Shaping a minibinder against CoxG

This site on CoxG, a carbon monoxide oxidation accessory protein from Bacillales, poses a problem of mixed chemistry. A methionine-rich helix and a loop phenylalanine offer greasy surface, while the neighboring strands carry lysines and a glutamate. A binder has to cover the nonpolar part without leaving charged groups cut off from water and short of partners.

The target sequence is: MPSGTHRSEVKASLEQVQAFIRDPDRWEPLMPGYIKHEIVSARESVWTFKADLGFTKKAVELKLELEEEADPSRVAFRLTGLSDPVEGSGSFEAAAAGAAASLVGSLDISGKGLMAMMMNSVMKEFVPRAVEQLTAATAAAIEERAAS

The starting design, a minibinder of 67 residues, is: PPPTAKDKMEMALDFLAGGPPEDQDEEERNMTPEQREEHRRRVARELIKLFAPKYTEAELAEMRQLA

Folding the sequences together gives this model.
Amino acid sequence: MPSGTHRSEVKASLEQVQAFIRDPDRWEPLMPGYIKHEIVSARESVWTFKADLGFTKKAVELKLELEEEADPSRVAFRLTGLSDPVEGSGSFEAAAAGAAASLVGSLDISGKGLMAMMMNSVMKEFVPRAVEQLTAATAAAIEERAAS
Amino acid sequence: PPPTAKDKMEMALDFLAGGPPEDQDEEERNMTPEQREEHRRRVARELIKLFAPKYTEAELAEMRQLA
């Protein structure tokens, strides 16, 4: 199952990290290959980006649905392909690290139906790389905001 | 009847190498028919490398017809 997790240190307060990750509008643009996103409702958006699969690039269009979450340090979401046979989930988790914080990003994306095995093979290296890059870019954006 | 390995490979190639024009960058849109066919064959060869651990030799032989 294509999946990845990445931890970044964030030179900002825990509250600053929590506030940033709560709003997908702020971090959806930070995905490598980002094209656009559209906020559909308080919990739903459509996220479009060009996935770099190595041997080729493929535009993907995902419905992102925020899950209910009581813990302010965690944001979780489900992903459903709108024109692609894929589904998955992801999360951001913030934790205190002394006066600073850490951010852990996770993504799981797998293929559906007849093409599931082929799509999983294609995405195997993409998903870990995507979560690493997204999490690092999110951490950097939070630090930049905190320094200004 | 269930799709063959070749049928599944054709579906994957249509998805990964063919997409609608709005999904293609300028370089992809400017390819000649001969360049598009070569690009599709290159994608097929890369997919076969990825699929080798997951499929039988008979299935891989079917897929190679597209490369």

Every verdict on binding here comes from a predicted score for the interface, and the structures too are computed rather than measured.

At the start, the binder's first helix lies against target M115, M118 and M119, and its third helix covers target F55, S121 and V122. Each variant is made from the best design so far, called the working design, and is compared with it. Swaps always name binder residues.

The first variant is D25E+E46D. Binder D25, in a loop, only grazes target K50, and E46, in the third helix, rests on target F55. Predicted binding is essentially unchanged. The longer E25 forms a salt bridge with target K50, and D46 still meets target F55. An exposed salt bridge may earn little because water competes for both charges. Neither swap is kept.

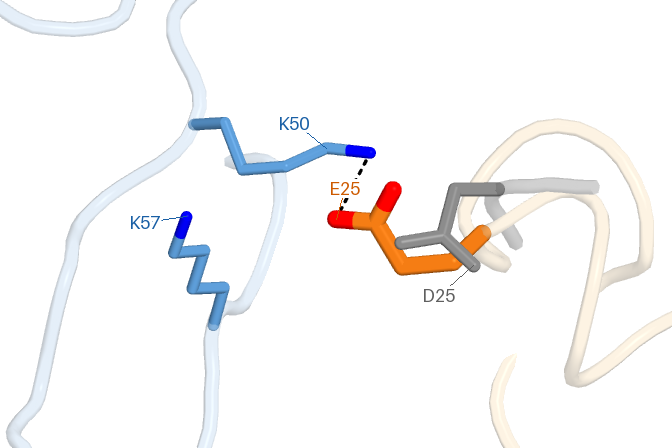
D25E is shown near target K50 and K57, with the old side chain gray, the new one orange and target residues blue. Each close-up shows one of several predicted models, with close polar atoms joined by dashes; a bond that most other predictions lack is treated as absent in the text.

In F15I+V43R, the first helix gives up F15, which lies against target K58, D84, P85 and M119, and the third gives up V43, which touches target F55. By the model, this variant is far less likely to bind, and it is dropped. It cannot be placed reliably on the target. Losing a broad ring or putting a charge beside a phenylalanine could each be responsible.

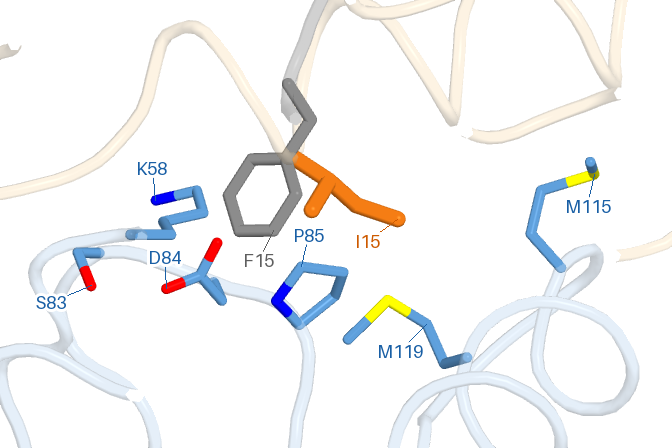
F15I is shown with target K58, D84, P85, M115 and M119.

K8I+L16A alters two positions in the first helix, where K8 leans on target M118 and L16 spans target F55 and V122. Predicted binding is reduced, so the starting design stays. No dependable bound structure emerges. Alanine may leave a gap where leucine covers nonpolar surface, but its effect cannot be separated from that of K8I.

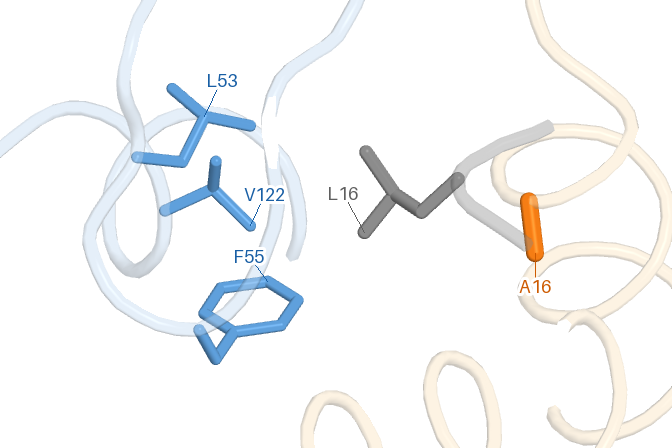
L16A is shown with target L53, F55 and V122.

D25E+E46M returns to the aspartate at the edge of target K50 and the glutamate on target F55. The variant is inferior by the score and is set aside. Its placement is uncertain. Since it differs from D25E+E46D only at binder position 46, methionine appears to suit that spot less well than aspartate, though there are no contacts to say why.

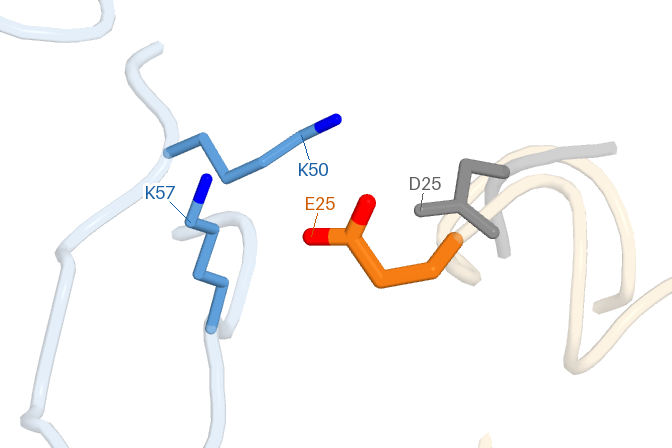
The D25E swap of this pair is shown beside target K50 and K57.

K54Q replaces a third-helix lysine that lies along target M117. Predicted binding stays about level. The glutamine exchanges that contact for a hydrogen bond to target S121, plausibly an even trade, and the working design retains its lysine.

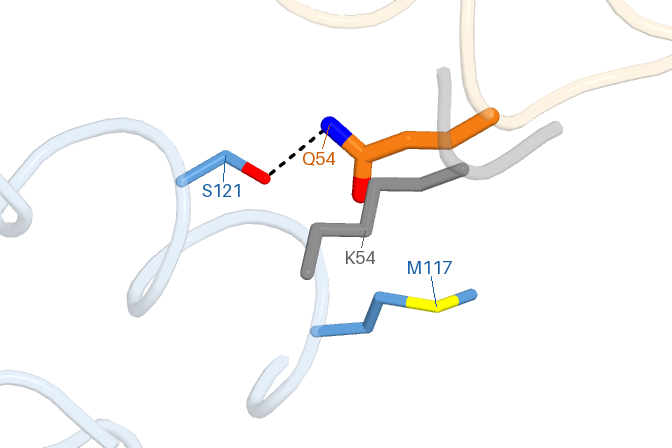
K54Q is shown with target M117 and S121.

A12L acts on the first helix, where alanine just brushes target M115 and M118. Predicted binding is greatly improved. The leucine nestles against target M115, M118 and M119, probably filling space among flexible methionines that can mold around it. Nearby, binder M9 gains target M118, L16 reaches target K58, and F15 forms a backbone hydrogen bond with that lysine, while binder M11 loses target M115 and D23 loses target A59. As a lone swap, A12L earns the credit, and it enters the working design.

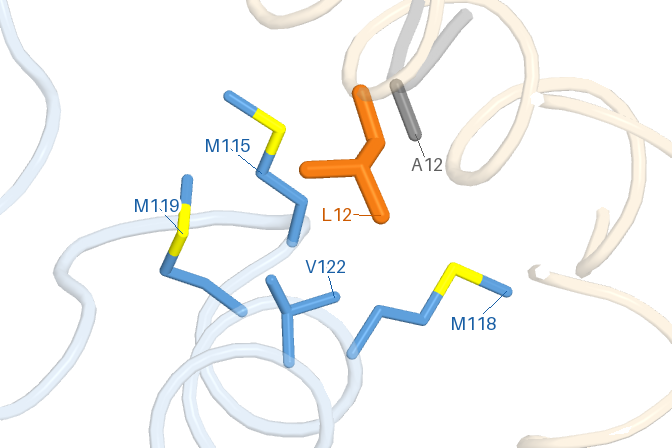
A12L is shown with target M115, M118, M119 and V122.

K8Q+F51I changes two residues that touch target M118, with F51 in the third helix also meeting target S121. The model finds this variant less likely to bind, and it is not kept. Q8 only skims target L114, M115 and M118, I51 holds target M118 alone, and binder L16 slips off target K58. Thinner coverage of the target helix is a likely cause, though neither swap is tested alone.

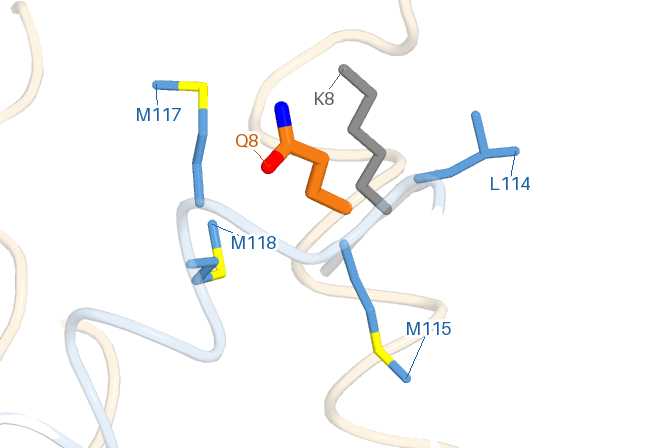
K8Q is shown with target L114, M115, M117 and M118.

Next is F15W+D23Y. Binder F15 now sits among target K58, D84, P85, M115 and M119, while the loop residue D23 hardly reaches target K58. The pair is superior by the score, and both swaps are carried forward. W15 keeps most of the old contacts and adds a hydrogen bond to target D84, which a phenylalanine ring cannot donate. Y23 spreads over target I35, K36, T48, A59 and E61, with a hydrogen bond to E61 and a backbone hydrogen bond with target K50. Among other shifts, binder E28 gains a salt bridge to target K50 and L16 leaves target F55. Wider coverage of the strands and the new polar bonds probably help, in unknown shares.

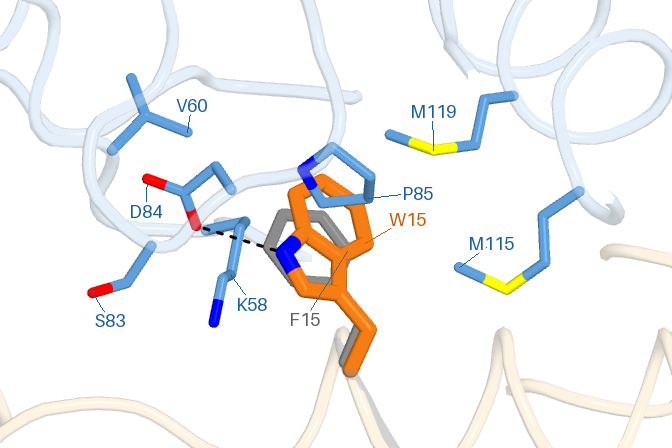
F15W is shown with target K58, V60, D84, P85 and M119.

Y23E+L47V replaces that tyrosine on the strands and a third-helix leucine resting on target F55. Predicted binding is reduced, and the working design stands. E23 makes a salt bridge with target K36 but gives up target A59 and E61, while V47 still touches target F55. Farther off, binder W15, Y55 and M63 lose target P85, M117 and M118, respectively. The new charge pair apparently cannot offset the looser packing.

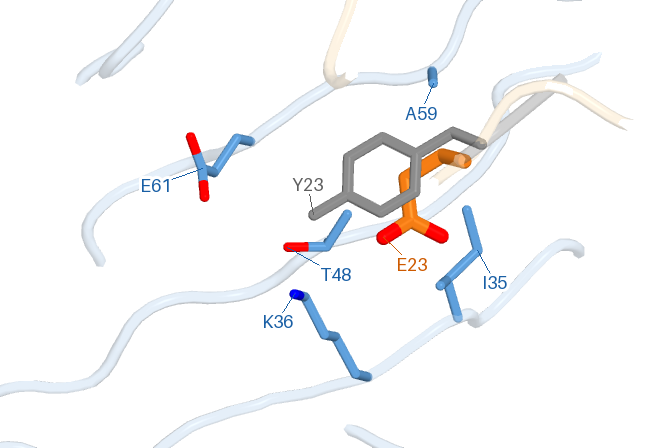
Y23E is shown with target I35, K36, T48, A59 and E61.

L12Q+Y23F changes the leucine against target M115 and M118 and removes the hydroxyl from the tyrosine bonded to target E61. By the score the result is far inferior, and it is discarded. Q12 touches the same methionines, F23 loses target A59 and E61, and the same outlying contacts of binder W15, Y55 and M63 disappear. A polar amide among methionines is probably costly, in keeping with the A12L result, although the missing hydroxyl may contribute.

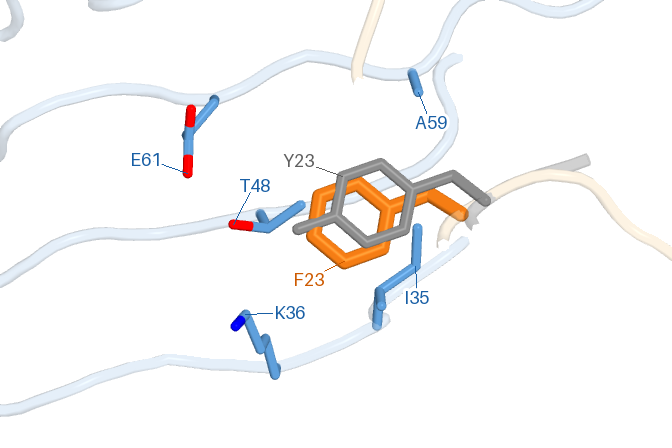
Y23F is shown against target I35, K36, T48, A59 and E61.

V43A+E46I alters two third-helix residues that both contact target F55. The variant is about as likely to bind as the working design, by the model, and is not adopted. A43 nearly loses the ring, I46 lies against it, and binder L16 regains it. Nonpolar contact seems simply to be redistributed.

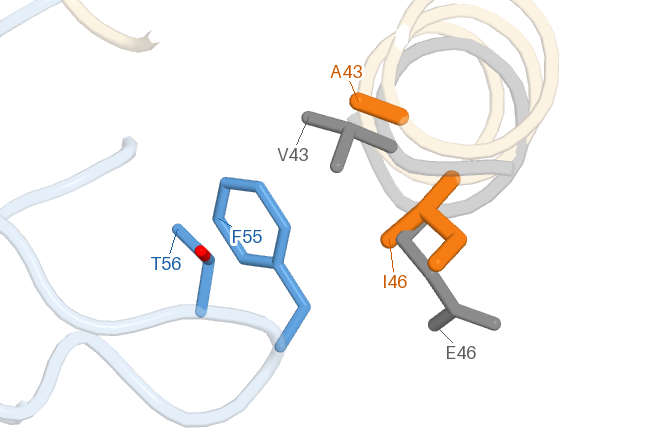
V43A and E46I are shown with target F55 and T56.

In G19D+F51V, the loop glycine has only a glancing contact with target K58, whereas F51 covers target M118, S121 and V122. Predicted binding is improved, and both swaps join the working design. D19 forms salt bridges with target K50 and K58 and a hydrogen bond to the backbone of target A59. V51 retains only target M118. Binder W15 also gains target V60, while G18 loses a backbone hydrogen bond with target K58. A carboxylate held between two lysines is the more obvious explanation, but no variant isolates it.

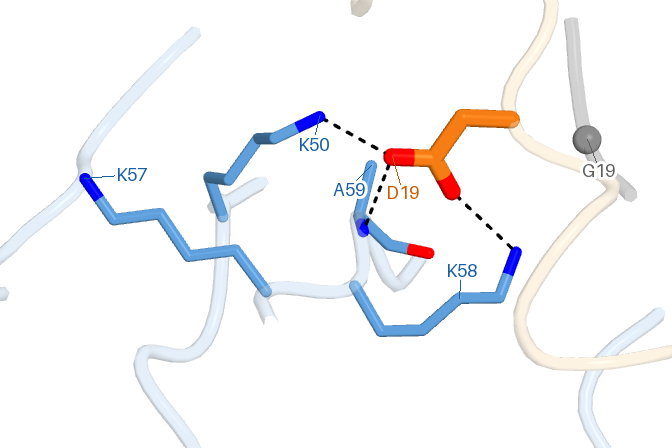
G19D is shown with target K50, K57, K58 and A59.

G18D+L47W replaces the adjacent glycine, which grazes target K58, and the leucine on target F55. This pair is inferior by the score and is left behind. D18 makes a backbone hydrogen bond with target K58, and W47 touches target F55, M118 and V122 while hydrogen bonding to target S121. However, binder L12 loses target M115, W15 loses target V60, and L50 loses target V122. The bulky indole may push established contacts apart, or the loop may need glycine's flexibility.

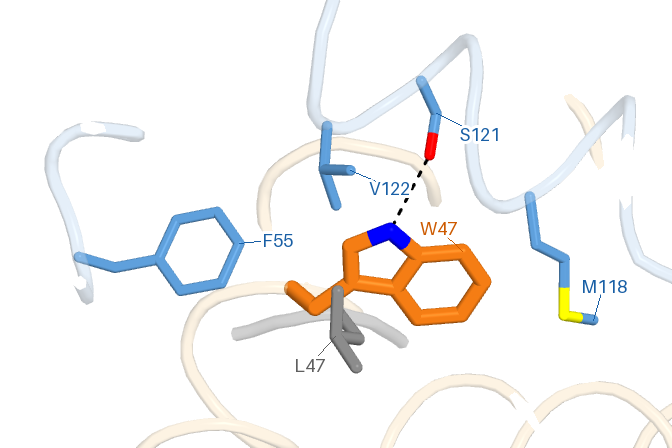
L47W is shown with target F55, M118, S121 and V122.

M9L+Y23M exchanges a first-helix methionine on target M118 and the tyrosine, now hydrogen bonded to target K36 and E61. Predicted binding is much the same, so neither swap is retained. L9 still meets target M118, and M23 covers target I35, T48 and A59 and keeps the backbone bond with target K50. This suggests that covering the strands matters more here than the tyrosine's side-chain hydrogen bonds.

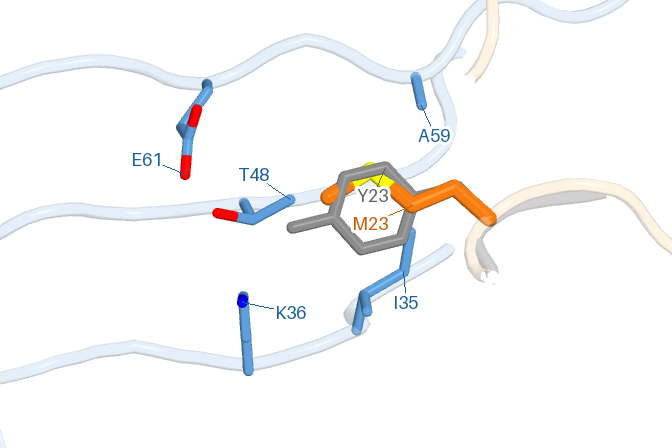
Y23M is shown beside target I35, K36, T48, A59 and E61.

Y23R+L47R puts arginine in place of both the tyrosine on the target strands and the leucine on target F55. Predicted binding is sharply reduced, and the variant is dropped. The model settles on no trustworthy arrangement. Repulsion from target K36 and K50, or a charge forced against target F55, could account for this.

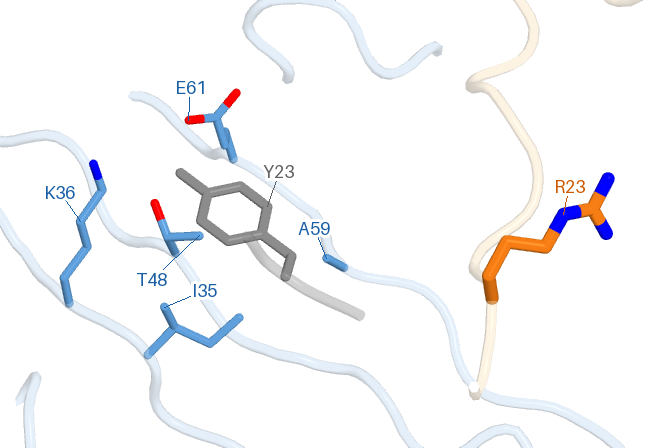
Y23R is shown with target I35, K36, T48, A59 and E61, with the variant laid onto the working design's pose.

T56S+E62D changes a binder loop residue and one in the fourth helix, neither in steady contact with the target. Predicted binding is effectively unchanged. The replacements make no lasting contact either, which likely explains the result, and they are not kept.

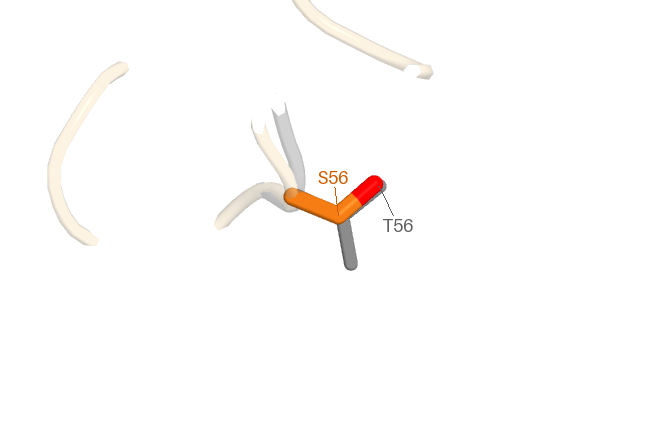
Binder T56S is shown, with no target residue close enough to draw.

The best design overall carries A12L+F15W+G19D+D23Y+F51V. It is far superior to the start by the score, and its interface is predicted with confidence.

Its sequence is: PPPTAKDKMEMLLDWLAGDPPEYQDEEERNMTPEQREEHRRRVARELIKLVAPKYTEAELAEMRQLA

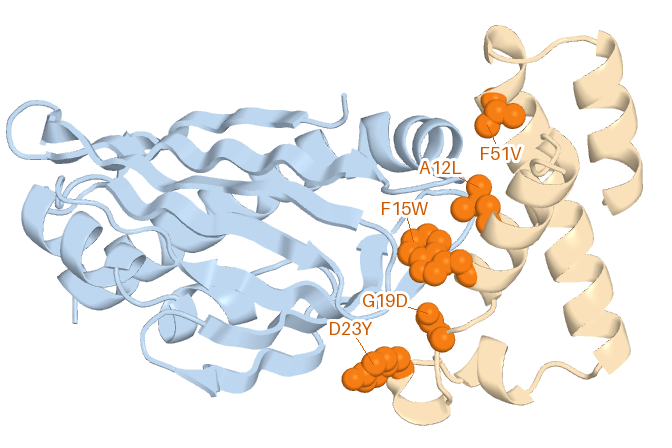
The whole final complex is shown with the target pale blue, the binder pale orange and the side chains that differ from the start as orange spheres.

The predictions favor a binder that meets each part of this site with matching chemistry. The clearest case is a nonpolar side chain of leucine's size at binder position 12, among the target methionines. Evidence from paired swaps supports a large aromatic at 15, with tryptophan able to bond to target D84, an aspartate at 19 between target K50 and K58, and tyrosine or methionine at 23 across the strands. Leucines at binder 16 and 47 and lysine at 8 are worth keeping, since every variant that replaces one scores worse, though always alongside another swap. Binder positions 9, 25 and 54 accept the modest changes tried, while 43, 46 and 51 give mixed results.

The predictions argue against a polar residue at binder 12, smaller side chains at 15 and 16, extra bulk at 47, and arginine near target F55 or the target lysines. New contacts appear to pay when they leave the main packing on the methionine helix in place.